# Reading a nanobody interface with an Azospirillum sulfurtransferase

The target is a sulfurtransferase from Azospirillum: MKAGDVPLHDTRAPEQFTGAVKSPQARVPGTIPGAAHLELTAFYSAADHRFQDPDAIRALAAQAGIPADGGPITFCNTGHQASVSWFALSELAGLPGVRLYDGSMSEWTADPAHPVQTGVEPGAKGGVRTGGGAAG

The starting nanobody, numbered sequentially along its chain: QLQLVESGGGLVQPGGSLRLSCEASGFTSSYNDRYWYRQAPGKQRELVAFIDYYNIIYYADSVKGRFTISRDNAKNTVYLQMNSLRPEDTAIYYCAKLSGRHGLSGLYWGKGTPVTVSS

Predicted complex (target, then binder):
Amino acid sequence: MKAGDVPLHDTRAPEQFTGAVKSPQARVPGTIPGAAHLELTAFYSAADHRFQDPDAIRALAAQAGIPADGGPITFCNTGHQASVSWFALSELAGLPGVRLYDGSMSEWTADPAHPVQTGVEPGAKGGVRTGGGAAG
Amino acid sequence: QLQLVESGGGLVQPGGSLRLSCEASGFTSSYNDRYWYRQAPGKQRELVAFIDYYNIIYYADSVKGRFTISRDNAKNTVYLQMNSLRPEDTAIYYCAKLSGRHGLSGLYWGKGTPVTVSS
Repeated sequence: MKAGDVPLHDTRAPEQFTGAVKSPQARVPGTIPGAAHLELTAFYSAADHRFQDPDAIRALAAQAGIPADGGPITFCNTGHQASVSWFALSELAGLPGVRLYDGSMSEWTADPAHPVQTGVEPGAKGGVRTGGGAAG
Repeated sequence: QLQLVESGGGLVQPGGSLRLSCEASGFTSSYNDRYWYRQAPGKQRELVAFIDYYNIIYYADSVKGRFTISRDNAKNTVYLQMNSLRPEDTAIYYCAKLSGRHGLSGLYWGKGTPVTVSS
């Protein structure tokens, strides 16, 4: 899998996406360069045990910059939470071609040749700011 | 080798109950999702229920309140308890699981277990 060649979806909490907090399972903090951010809790409430309805999930994905014609690869730290995001995007929202990066940030950061990005504001469309200080 | 083995299907009268089982073996992925789908003759396969490792659960509206998904992690087995069965529940029931392979994933499917709800 190559960064920047396919739409990427980081489903972790904002602090892990920005790199302010590092998961114990990742070697370094940050996200995969170019990833859109849409945290799992935006479309799933643990307190209510409920998913948002399909139209709401589609709207959230669009706001996050995840393409409507599908193809995003969703990831988290170890793949566990991203499997729920795969379900929500693929089976509830109906986005075609959704894939799961099973290794997620644990695998990605284990290879120091893989770039990471920090300091991207959560909630921005596409997860990447034009002209921002983030580097791939 | 990867296997998903469904069991527990059969013939049952309307109002009856069945418990389906799905035992997984050979999977090495770090996530532990499981899906139940069903396919009636001449119809598209449809999602019935989902459970993940942390017990996040989804049910299709057509089965809410009648079906319960649960898991026994020690046995690598997911169950679908089907109560108050109706003729429209007649289908082949498939277990599925995401099969992660180096940046690729898609649903890996069991062979299915037939359920017939009829007098």

Everything said here about binding, structures and outcomes alike, comes from computer prediction rather than measurement.

## The target's helical face and the binder's CDR3

What happens with L98D, which puts an aspartate in the binder's CDR3 loop?

Prediction: The change is computed to be strongly unfavorable relative to the starting design. Binder Leu98 rests against Ser83 and Trp86 on a target helix, and with aspartate there is no reliable model of the complex. A likely reason is that burying a carboxylate strips away its water without supplying a compensating charge.

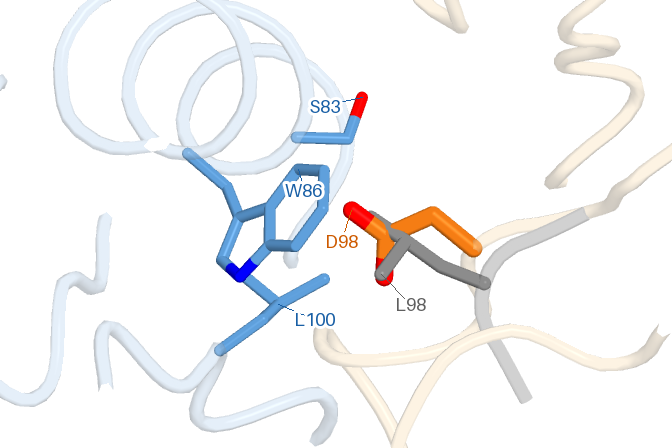
L98D is overlaid on the earlier pose beside target Ser83, Trp86 and Leu100, with the old side chain gray, the new one orange and target residues blue. Dashes in these pictures mark polar contacts in a single prediction; a bond that most other predictions lack is treated as absent in the text.

How does a larger ring in CDR1 fare, with Y35W?

Prediction: This too is computed to be highly unfavorable. Binder Tyr35 lies against target Trp86 and Phe87, whereas the tryptophan variant cannot be placed with confidence. Both side chains are aromatic, so the difficulty may be the indole's size or shape.

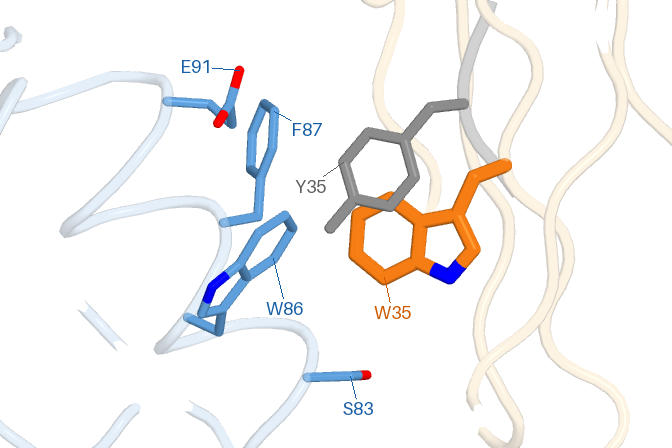
Y35W is shown with target Ser83, Trp86, Phe87 and Glu91.

What about G106D, which gives a CDR3 glycine an acidic side chain?

Prediction: G106D is computed to be favorable, and this variant becomes the current lead. Binder Gly106 has no consistent partner, but Asp106 leans on target Arg99, whose positive charge should suit it. Hydrogen bonds also appear from binder Ser30 to target His80, from binder Tyr31 to target Asp102, and between the backbones of binder Gly103 and target Asp102.

Meanwhile, binder Tyr31 and Phe50 lose touch with target Ser83 and Val84, respectively, and binder Lys64 no longer sits near the similarly charged target Arg50. The benefit may come from this broader resettling as much as from the new side chain's own contact.

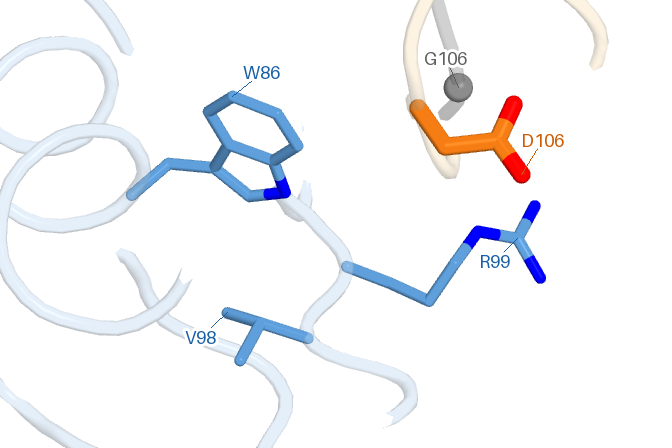
G106D is shown with target Trp86, Val98 and Arg99.

With Asp106 carried forward, what does F50L do in CDR2?

Prediction: Against the current lead, the step is computed to be very unfavorable. Binder Phe50 meets target Phe87, and leucine leaves no dependable bound arrangement. Leucine is still hydrophobic, which suggests that the broad, flat ring itself matters.

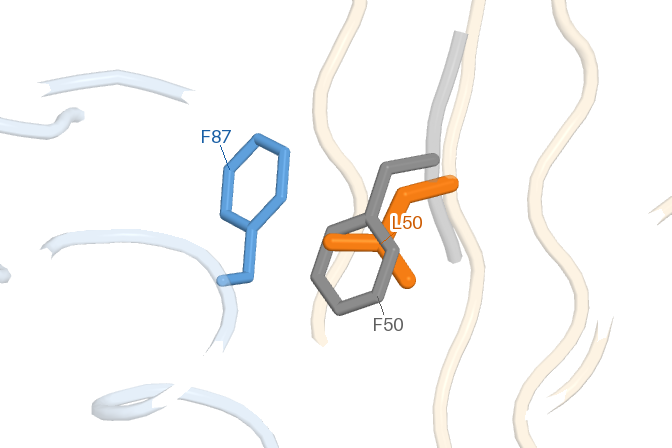
F50L is shown beside target Phe87.

Back in CDR3, how does the neutral amide of L98Q compare with leucine?

Prediction: Glutamine is computed to be unfavorable by a wide margin. The fit of binder Leu98 against target Ser83 and Trp86 gives way to an uncertain complex. Since aspartate and glutamine both fare badly, the shared problem is probably the loss of nonpolar surface, rather than charge alone.

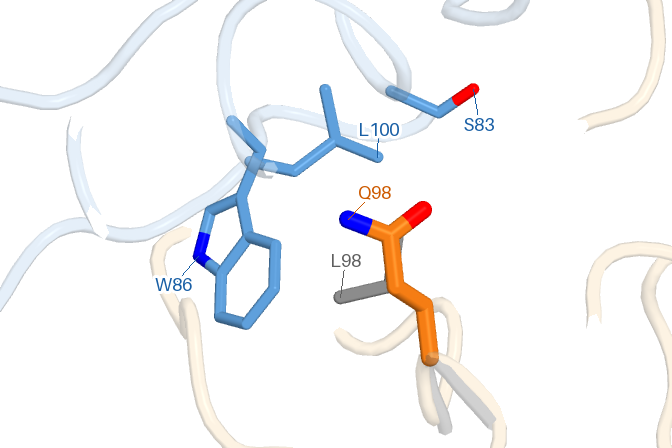
L98Q is overlaid on the earlier pose near target Ser83, Trp86 and Leu100.

## The binder's CDR2 and the target's strands

What follows from F50I+S105D, which changes CDR2 and CDR3 together?

Prediction: The pair is computed to be strongly unfavorable. In the current lead, binder Phe50 touches target Phe87, while binder Ser105 forms a backbone hydrogen bond with target Leu100 and also hydrogen-bonds to target Asp102. The variant has no trustworthy placement. Removing the ring and bringing an acid near Asp102 could each hurt, and this step cannot separate them.

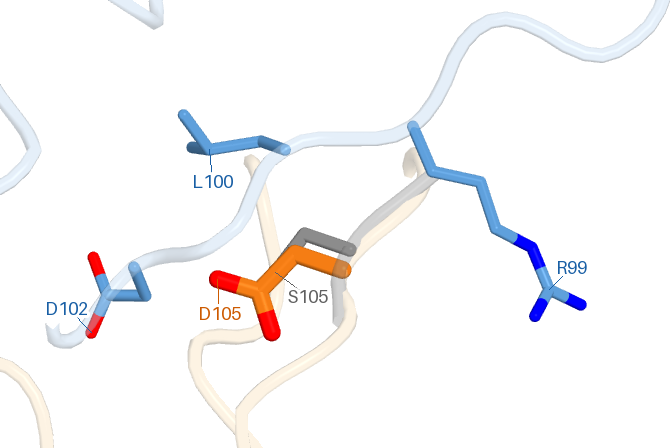
The S105D part of the pair is shown with target Arg99, Leu100 and Asp102.

And an aspartate one position earlier in CDR3, L104D?

Prediction: Its effect is computed to be large and unfavorable. Binder Leu104 covers Ile73 and Tyr101 on the target's strands, and no convincing complex emerges with aspartate. Those aliphatic and aromatic side chains plausibly need a hydrophobic partner.

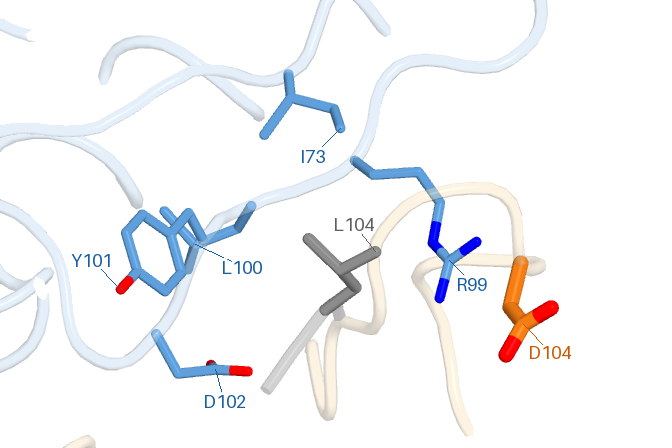
L104D is overlaid on the earlier pose among target Ile73, Arg99, Leu100, Tyr101 and Asp102.

What comes of D52W+I56M, both within CDR2?

Prediction: Together they are computed to be highly unfavorable. Binder Asp52 touches target Val84, and binder Ile56 nestles among target Tyr44, Phe51 and Val84. After the changes, the binding geometry is unresolved. Tryptophan may crowd Val84, or flexible methionine may fit less well than branched isoleucine, but neither is tested alone.

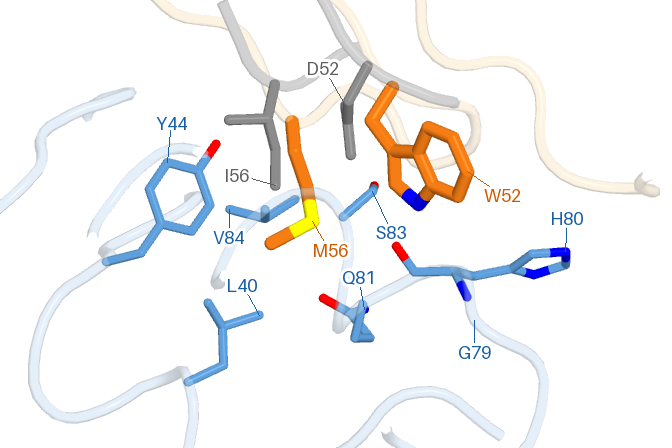
D52W+I56M is shown with target residues including Tyr44, His80, Gln81 and Val84.

How does CDR3 respond to the adjacent acids of S105D+D106E?

Prediction: This step is computed to be very unfavorable. Binder Asp105 keeps the backbone bond to target Leu100, but serine's hydrogen bond to target Asp102 is replaced by a close approach of negative charges. Binder Glu106 only grazes target Arg99, which Asp106 rests against. Repulsion and looser packing may both contribute.

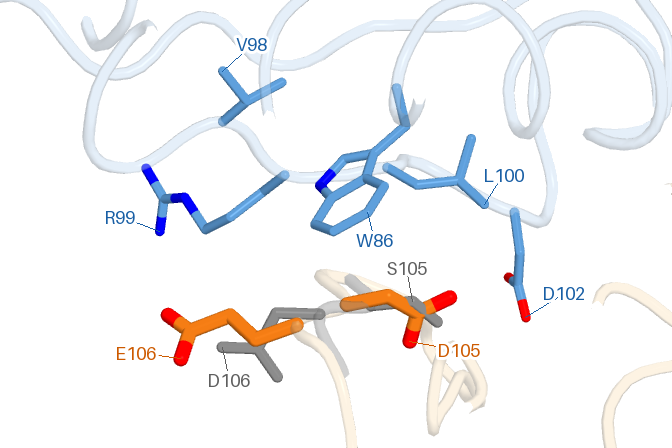
S105D+D106E is shown with target Trp86, Val98, Arg99, Leu100 and Asp102.

What if that serine alone changes, to an uncharged amide, as in S105N?

Prediction: S105N is computed to be unfavorable. Binder Asn105 retains the backbone pairing with target Leu100 but lacks the hydrogen bond to target Asp102. Binder Tyr31 also trades target Gly79 for Ser83. Asparagine can donate hydrogen bonds, but its geometry seems less suited to this carboxylate than serine's short hydroxyl.

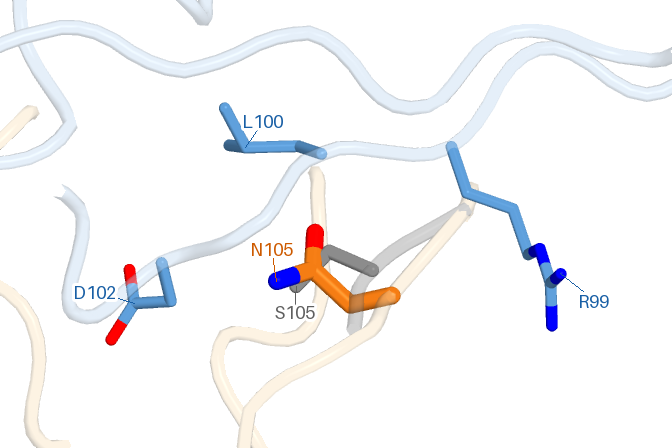
S105N is shown with target Arg99, Leu100 and Asp102.

Where does Y53W+L104R, spanning CDR2 and CDR3, take the design?

Prediction: The combination is computed to be sharply unfavorable. Binder Tyr53 lies against target His80, and binder Leu104 against target Ile73 and Tyr101, while the variant's position cannot be established. As with L104D, a charge replaces leucine at a hydrophobic contact, although the larger ring at position 53 could also be responsible.

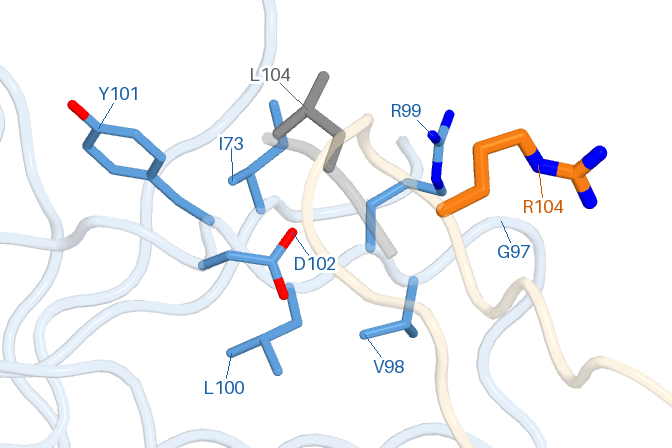
The L104R part of the pair is overlaid on the earlier pose near target residues including Ile73, Arg99 and Tyr101.

## Around target Asp102 and Val84

What is the effect of smaller side chains in CDR1 and CDR2, with Y31I+D52S?

Prediction: The pair is computed to be favorable and joins G106D in the current lead. Binder Ile31 keeps tyrosine's packing against target Gly79, His80, Leu100 and Asp102, though it gives up the hydrogen bond to Asp102. Binder Ser52 has only a glancing contact with target Val84, where aspartate sits more snugly.

These contacts do not explain the gain. Removing a charge beside nonpolar Val84 might help, but neither change can be credited separately.

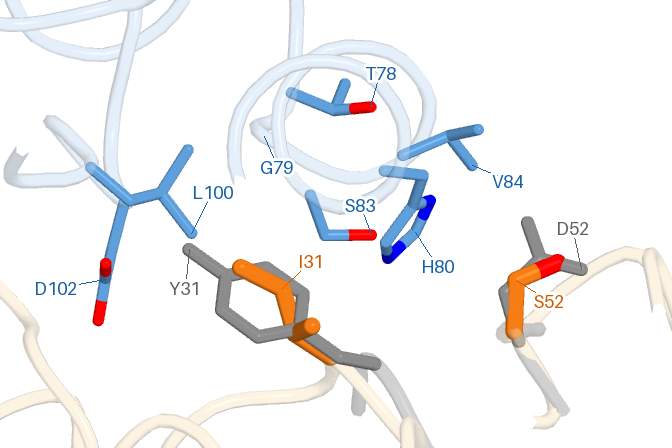
Y31I+D52S is shown with target residues including Gly79, His80, Val84, Leu100 and Asp102.

On this new background, what does a positive charge in CDR3 do, with S105R?

Prediction: The change is computed to be roughly neutral, so serine stays. Binder Arg105 preserves the backbone bond to target Leu100, lies along Leu100 and Asp102, and forms a salt bridge with Asp102 in place of serine's hydrogen bond. However, binder Ile31 loses contact with target His80. That loss, or the cost of ordering a long side chain, may offset the new attraction.

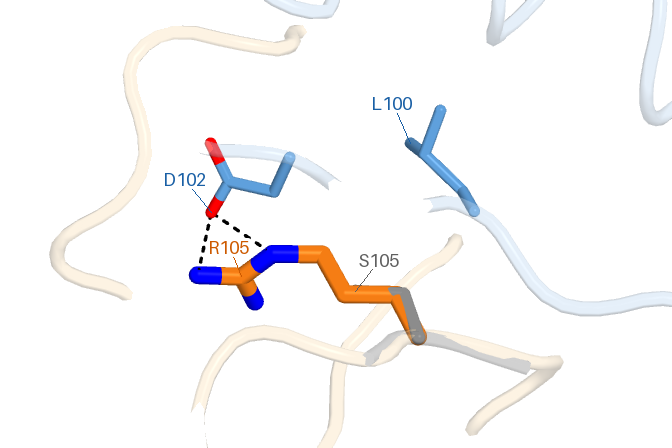
S105R is shown with target Leu100 and Asp102.

How does a shorter hydrophobic residue fare in CDR3, with L98V?

Prediction: Valine is computed to be unfavorable. Binder Val98 still reaches target Trp86 but no longer Ser83, and the hydrogen bond from binder Ser105 to target Asp102 disappears. Taken with the polar replacements, this suggests that the position needs leucine's reach as well as its nonpolar character.

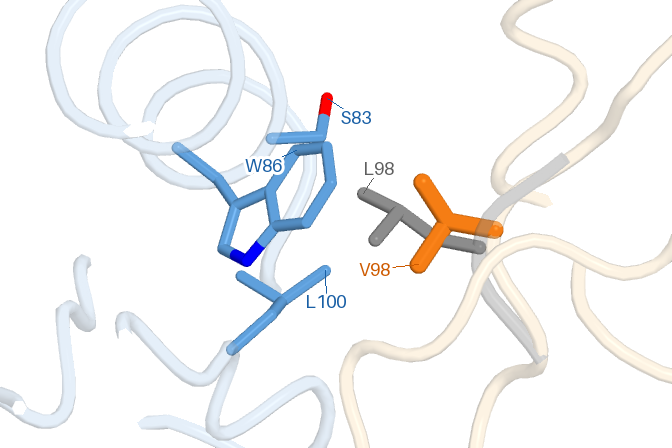
L98V is shown with target Ser83, Trp86 and Leu100.

What does S29R, an arginine in CDR1, bring?

Prediction: It is computed to make little difference and is not kept. Binder Ser29 only brushes target Asp102. Arg29 settles against that residue, while binder Ile31 loses its own contact with it, so one interaction may simply replace another.

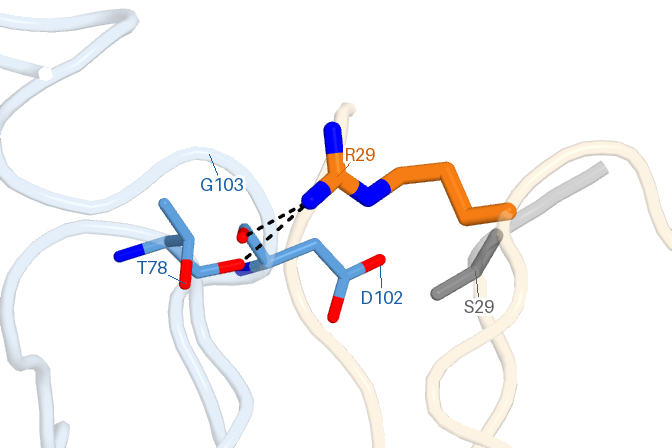
S29R is shown with target Thr78, Asp102 and Gly103.

What happens when I56V trims a carbon from a CDR2 side chain?

Prediction: The variant is computed to be about level with the current lead, which keeps isoleucine. Binder Val56 touches target Tyr44, Phe51 and Val84, just as Ile56 does. Either branched hydrophobic residue appears to suit this patch.

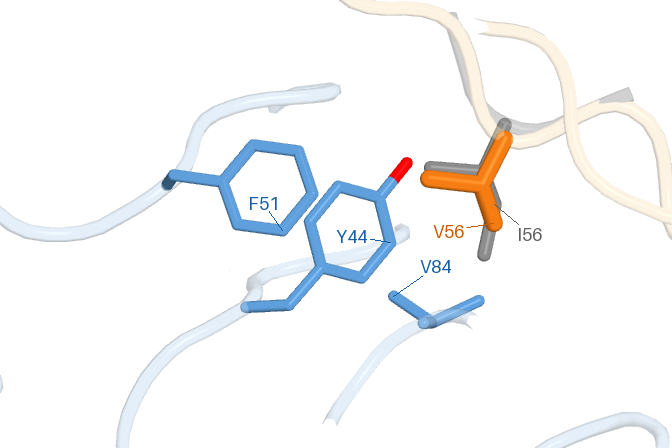
I56V is shown with target Tyr44, Phe51 and Val84.

## The interface as a whole

The best design overall carries Y31I+D52S+G106D: QLQLVESGGGLVQPGGSLRLSCEASGFTSSINDRYWYRQAPGKQRELVAFISYYNIIYYADSVKGRFTISRDNAKNTVYLQMNSLRPEDTAIYYCAKLSGRHGLSDLYWGKGTPVTVSS

It is computed to be far more favorable than the starting nanobody, and its interface is predicted with confidence.

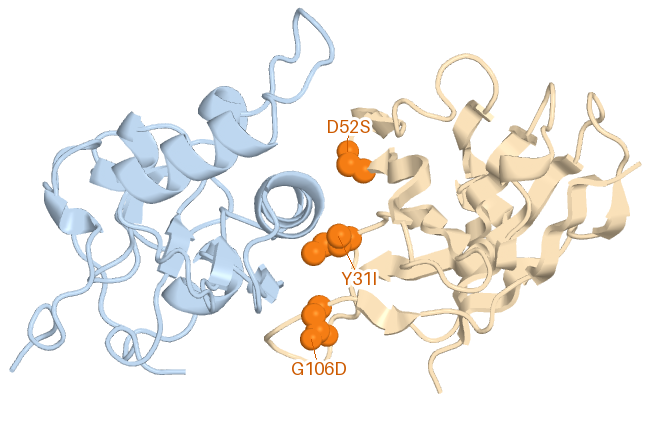
The final complex is shown with the target pale blue, the binder pale orange and the side chains that differ from the start as orange spheres.

What, then, does this target want from a binder? On its helical face, the predictions favor well-fitted aromatic and aliphatic side chains. Binder Tyr35, Leu98 and Leu107 cover target Trp86, while binder Tyr35, Leu47, Phe50 and Tyr58 surround target Phe87. Nearby, binder Tyr37 hydrogen-bonds to target Glu91, binder Ser30, Tyr53 and Tyr54 engage target His80, and binder position 56 accepts isoleucine or valine.

Along the target's strand and adjoining loop, the models favor backbone pairing through binder Gly103 and Ser105, with hydrophobic Leu104 between them. Position 105 does best with a side chain that bonds to target Asp102, as serine and arginine do. In the binder, Ile31 and Ser52 are favored as a pair, and aspartate is preferred to glycine at 106, although its contact with target Arg99 is not a steady feature of the final model.

The predictions argue against polar or shorter residues at binder position 98, a charge at 104, an acid facing target Asp102, removal of the ring at 50 and enlargement of the ring at 35.